Q: The target is bacterial small ribosomal subunit protein bS20: MPHHKSCIKRVRTSKEQHDRNRAFRSQYRSSIRELRTETNKEEAARKYNHVVSIIDQATSRGLIHKNNAARNKSRLALFVNKLP

The starting minibinder is: PYKNAEEAMEDAYRRARSAESLDALKQIFLEVQDEYGTSMEAAGIEISEEDEDALNFDIQDAIKDSVFRRLAAQ

Modelled complex:
């Protein structure tokens, strides 16, 4: 019976998680963009640490597979290391 | 194995058509992401930021919204 309270609660909870993940996505994209536009190597290294924390959060929330998270971190580390 | 991001996105759409919950859809997207990353690494192909962003977020949101609306209308 789709009107059972537990069914309704489960649908509402999934929707709320989806909405929170959309807000997190904006933060995720912004943190990447802030790092990619940085030209100072020391500041980029600090921003990289922040981005790693956000990528780990994305993985914990199930938004990004852990293997793809590891690849993204590696690409960003190379970016930072190649700054003059 | 996927040859490119378009093939991965097409597979995600194809599998999502039979998804009966957001949890099932989440599992589909995680599996497609892993296979895409593995396929590109095996081929020595660097994943563009545009393709990664689309696979991680844009296509997931579009499909989740469509599936959620379909399920809520039942």
């Amino acid at each position: 019976m789709p009107h059972h309270k537990s069914c309704i609660k489960r649908v509402r909870t999934s929707k709320e998680q989806h909405d929170r993940n959309r807000a997190f996505r904006s933060q995720y994209r912004s943190s990447i963009r802030e790092l990619r536009t940085e030209t100072n190597k020391e500041e980029a290294a600090r921003k990289y640490n922040h981005v790693v924390s956000i990528i780990d959060q994305a993985t914990s929330r199930g938004l990004i597979h852990k293997n793809n998270a590891a690849r993204n971190k590696s690409r960003l580390a190379l970016f930072v290391n190649k700054l003059p | 194995p996927y040859k490119n991001a378009e093939e991965a996105m097409e597979d995600a759409y194809r599998r999502a058509r039979s998804a009966e919950s957001l949890d099932a859809l989440k599992q589909i997207f995680l599996e497609v992401q892993d296979e895409y990353g593995t396929s590109m690494e095996a081929a020595g192909i660097e994943i563009s930021e545009e393709d990664e962003d689309a696979l991680n977020f844009d296509i997931q949101d579009a499909i989740k919204d469509s599936v959620f609306r379909r399920l809520a209308a039942q």

Where do they meet?

A: Binder helices 2 and 3 cover a patch around target Tyr28, Leu63, Ile64 and His65. Binder acids pair with the surrounding target Arg25, Arg29, Arg36, Arg71 and Arg75. All structures and outcomes here are computed, not measured.

Q: Binder Gly37, in helix 2, grazes target Asn68 and Arg71. What does G37L do?

A: The variant scores below the start, which remains the baseline. It has no reliable pose; leucine may crowd a close approach.

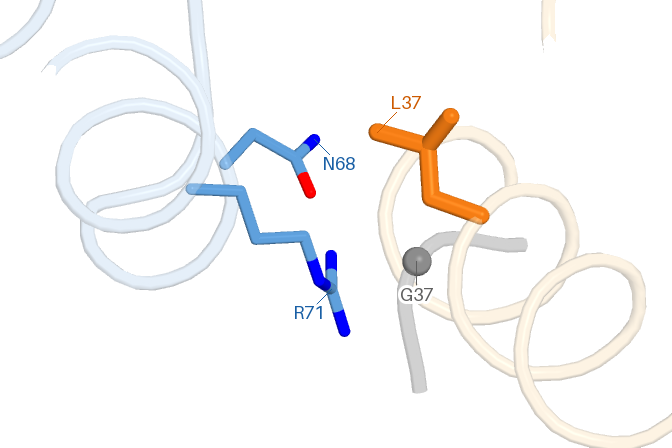
G37L beside target Asn68 and Arg71, with the old residue gray, the new orange and the target blue. In every panel, a dashed line is a polar contact in that particular model; a bond that most other predictions lack is treated as absent in the text.

Q: In binder helix 3, Glu49 pairs with target Arg36, and Asn56 rests on target Ile64. What about E49D+N56M?

A: It is predicted to bind better and becomes the baseline. Asp49 touches target Ile32 and pairs with Arg36 and Arg75, while Met56 spans target Tyr28 and Ile64. Added charge pairing and nonpolar contact could both contribute.

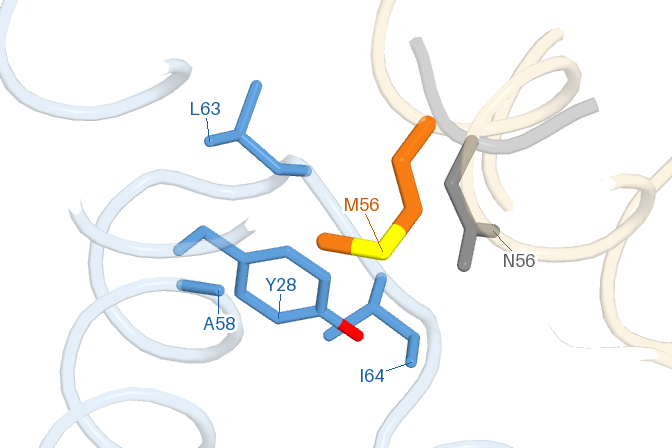
N56M beside target Tyr28, Leu63 and Ile64.

Q: I47M+D49G+M56Q+D61P changes both again, plus binder loop residue Ile47, whose backbone hydrogen-bonds to target Arg75, and Asp61, which pairs with target Arg25. What happens?

A: It is far inferior by the score, with no dependable pose. Glycine and proline remove acids and may destabilize helix 3, but no single swap can be blamed.

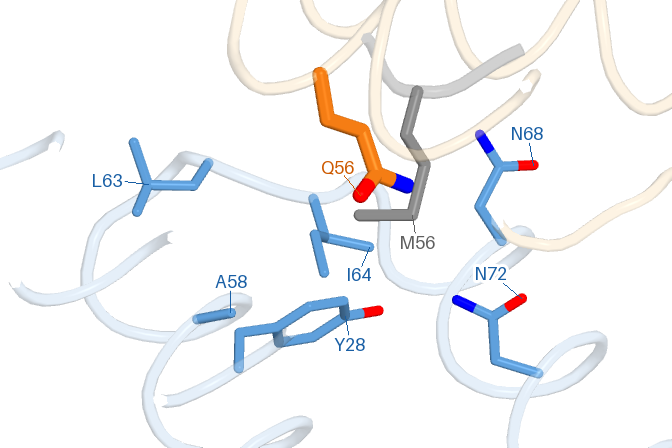
M56Q among target Tyr28, Ile64, Asn68 and Asn72.

Q: And D58E+Q60M? Binder Asp58 pairs with target Arg29, while Gln60 brushes target Gly62 and Leu63.

A: The modelled interface deteriorates. Binder Glu58 and Asp53 now pair with target Arg25, and binder Asp61 loses that partner. Met60 makes no lasting contact. The rearranged salt bridges may fit less well.

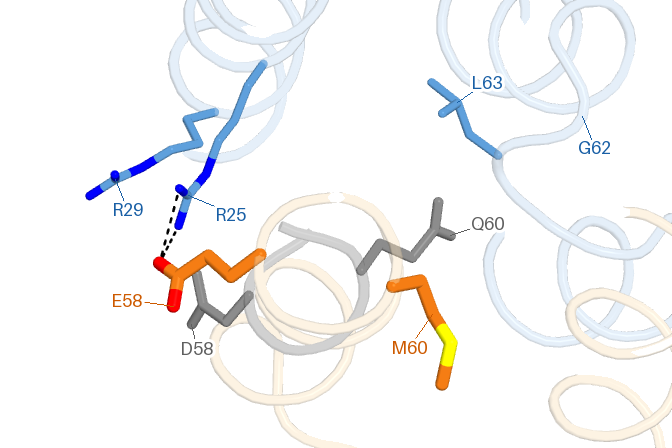
D58E+Q60M near target Arg25, Arg29, Gly62 and Leu63.

Q: Binder Asp49 meets target Ile32, Arg36 and Arg75; Phe57 lies against target Phe24, Arg25, Tyr28 and Leu63. How does D49L+F57W fare?

A: It scores far below the baseline. Leu49 only skims target Ile32 and Arg36, and Trp57 trades target Tyr28 for Asn21. Lost salt bridges, the bulkier ring or both may be responsible.

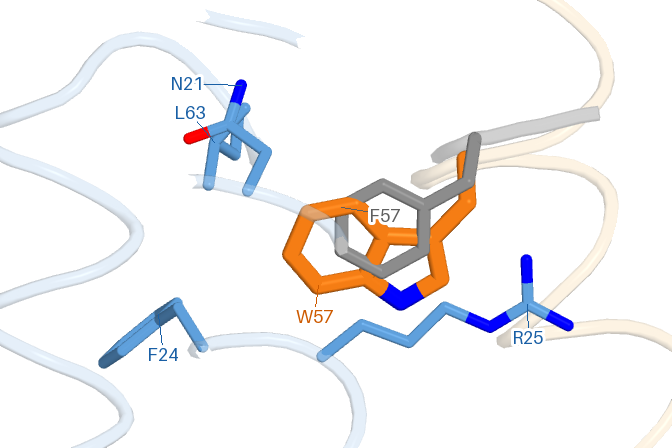
F57W near target Asn21, Phe24, Arg25 and Leu63, with the old binder overlaid on the new pose.

Q: What about Q60M alone, replacing the glutamine that brushes target Gly62 and Leu63?

A: This swap is predicted to be helpful and is kept. Met60 has no stable contact, so the benefit may be indirect. Binder Phe29 reaches target Leu63, Gln33 gains a hydrogen bond to target Asn68, and Asp53 pairs with target Arg25, although binder Asp58 and Asp61 lose salt bridges. This points to D58E as the earlier liability.

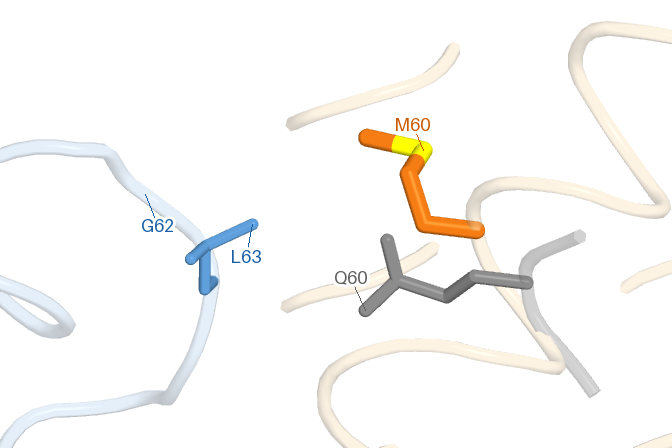
Q60M beside target Gly62 and Leu63.

Q: Binder Met56 sits against target Tyr28 and Ile64. What does M56Q do by itself?

A: It is predicted to bind far worse, and no trustworthy pose emerges. Glutamine is similar in length but polar, suggesting that this patch needs a nonpolar partner.

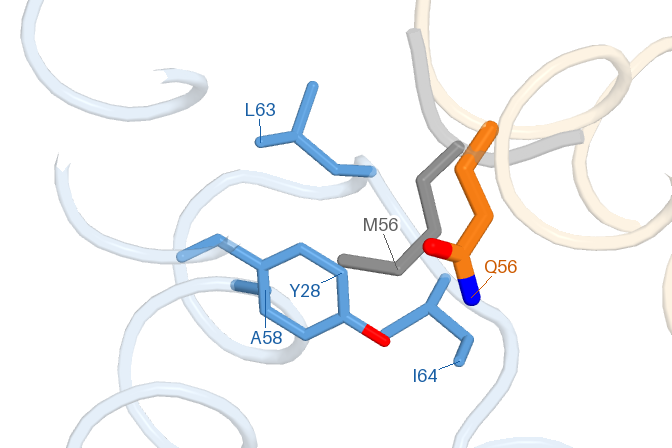
M56Q overlaid on the earlier pose, near target Tyr28, Leu63 and Ile64.

Q: Binder Asp53 bridges target Arg25 and Arg29. What about D53N?

A: The variant scores far below the baseline and cannot be placed reliably. Asparagine keeps roughly the same shape, so the missing negative charge is the likely cause.

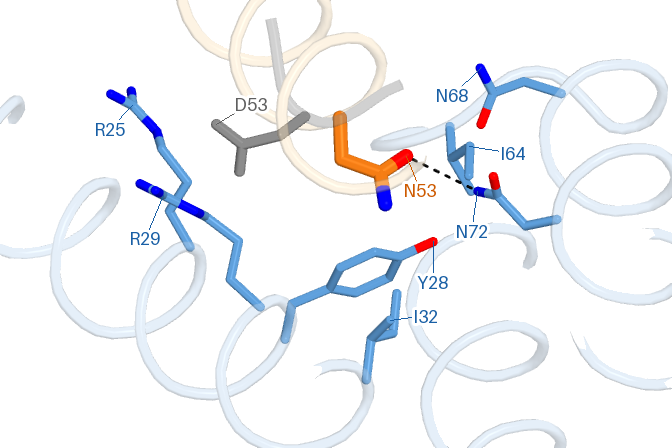
D53N among target Arg25, Tyr28, Arg29 and Ile32.

Q: Its neighbor Ala54 lightly touches target Arg25. How does A54K do?

A: It is predicted to be harmful. Lys54 finds no steady partner, binder Asp49 leaves target Ile32, and binder Glu52 leaves target Asn72. Positive charge may be unwelcome near the target's arginines.

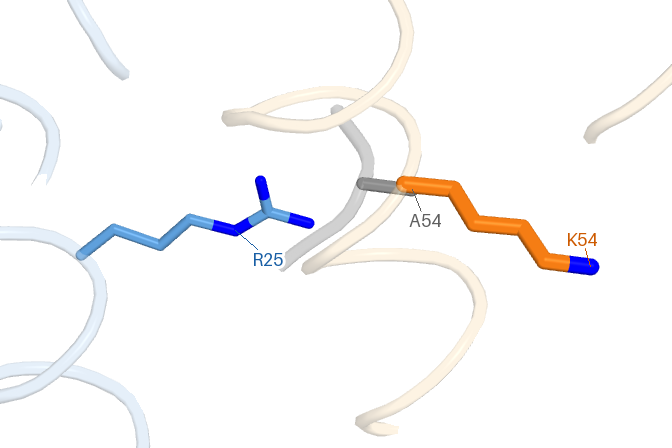
A54K beside target Arg25.

Q: Binder Ala5, in helix 1, has no regular target contact. And A5L?

A: It is superior by the score and becomes the baseline. Leu5 has no regular contact either, so the interface doesn't explain the gain.

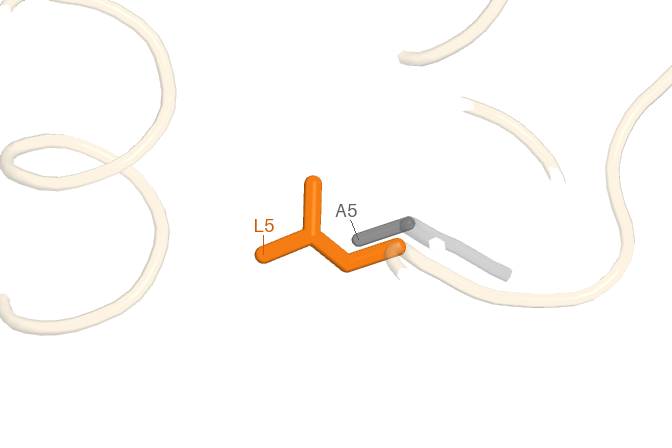
A5L, with no target residue close enough to draw.

Q: Binder Gly37 grazes target Asn68 and Arg71, and Asp49 now meets target Ile32 and Arg36. What comes of G37Q+D49Y?

A: The modelled interface deteriorates sharply. In a shifted pose, Gln37 lies against target Asn68 and Arg71, and Tyr49 against target Ile32, Arg36, Arg75 and Leu76. That packing may not repay the lost salt bridges, from binder position 49 to target Arg36 and from binder Asp53 to target Arg25.

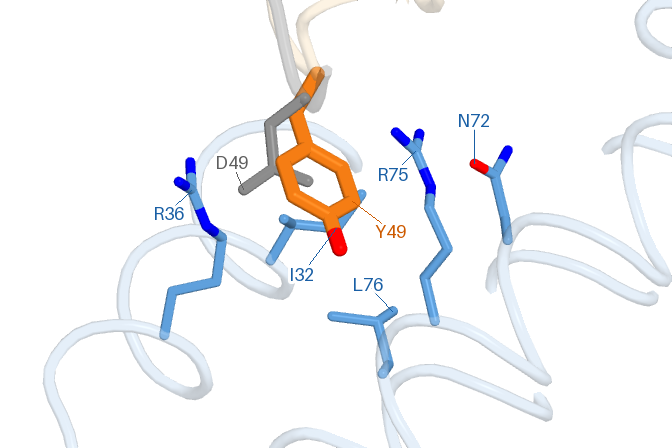
D49Y among target Ile32, Arg36, Arg75 and Leu76.

Q: Binder Ile59, in helix 3, lacks a steady target partner. What does I59E change?

A: It is predicted to be harmless but no better, so the baseline stays. Glu59 also lacks a partner. The pose shifts, with binder Asp49 leaving target Ile32 and gaining target Arg29, among exchanges that may cancel out.

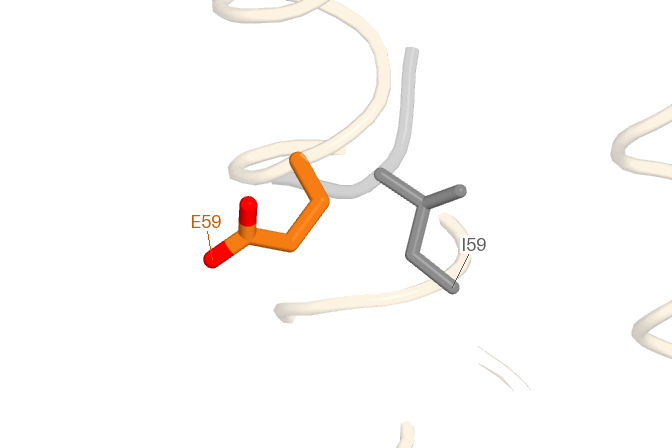
I59E, with the old binder overlaid on the new pose.

Q: And N4S, at a binder loop position with no lasting target contact?

A: It scores about level with the baseline and is not kept. Ser4 doesn't engage the target either, which may be why.

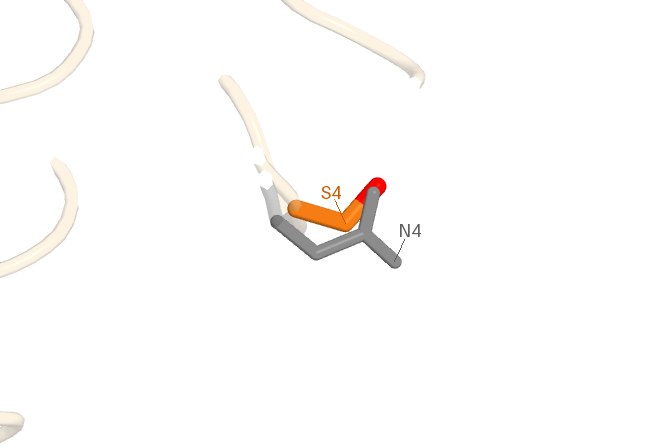
N4S, with no target residue in drawing range.

Q: In binder helix 2, Leu30 rests on target Ile64 and His65. Gln33 hydrogen-bonds to target Asn68 and the backbone of target Leu63 and His65. What about L30T+Q33Y?

A: It is predicted to bind much worse, without a credible pose. Threonine offers less nonpolar surface, and tyrosine cannot reproduce an amide's hydrogen bonds; either could loosen the hold on this target loop.

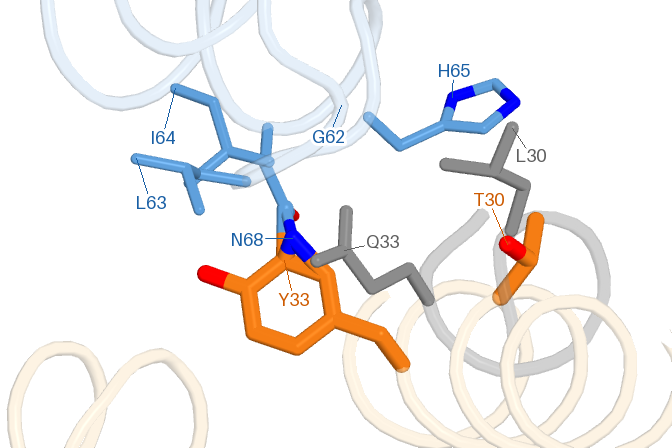
L30T+Q33Y beside target Leu63, Ile64, His65 and Asn68.

Q: Binder Asp58 now pairs with target Arg25. How does D58N fare?

A: It is inferior by the score. Asn58 hydrogen-bonds to that arginine, the pose shifts, and binder Gln33 loses a hydrogen bond to target Asn68. Since glutamate also appears unfavorable here, both charge and length probably matter.

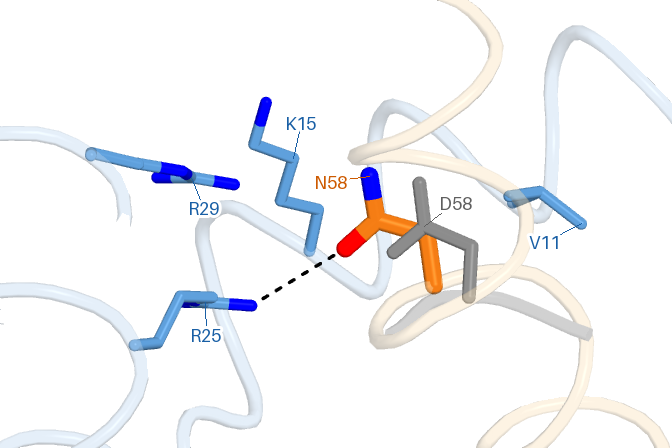
D58N with target Val11, Lys15, Arg25 and Arg29, the old binder overlaid on the new pose.

Q: E50K+A54D+I59E+S66Y alters binder helix 3 positions that currently have no steady target contact. What happens?

A: The modelled interface improves, and all four swaps are kept. None of the new residues makes a lasting contact, but the pose shifts: binder Met60 settles on target Leu63, while Gln33 loses a hydrogen bond to target Asn68. Asp54 might suit the positive surroundings, though no swap can be credited individually.

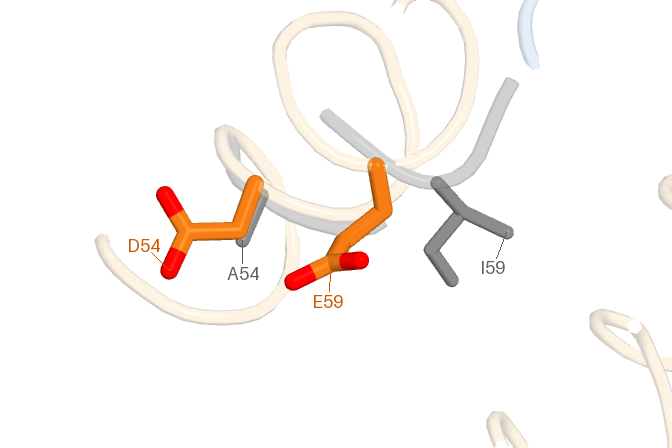
A54D+I59E, with no target residue near enough to draw.

Q: Which design is best overall?

A: That variant, which scores far above the start and has a confidently predicted interface. It carries A5L+E49D+E50K+A54D+N56M+I59E+Q60M+S66Y.

Its sequence is: PYKNLEEAMEDAYRRARSAESLDALKQIFLEVQDEYGTSMEAAGIEISDKDEDDLMFDEMDAIKDYVFRRLAAQ

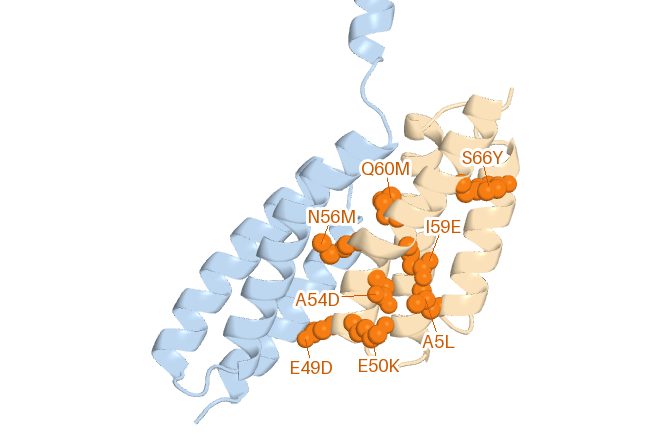
The final complex, with the target pale blue, the binder pale orange and the changed side chains as orange spheres.

Q: What does this target want from a binder?

A: The predictions favor a nonpolar center, with binder Leu30, Met56, Phe57 and Met60 covering target Phe24, Tyr28, Leu63 and Ile64, and the amide of binder Gln33 bonding to the target loop's backbone. Around it they favor acids: binder Glu41, Asp49, Asp53 and Asp58 face target Arg71, Arg36, Arg29 and Arg25, respectively.

On the binder, they disfavor a polar residue at 56, neutral amides at 53 or 58, a longer acid at 58, lysine at 54 and leucine at 37. Removing the acid at 49, enlarging Phe57, replacing Leu30 and Gln33, or putting proline in helix 3 also looks risky, though that evidence comes only from combined swaps.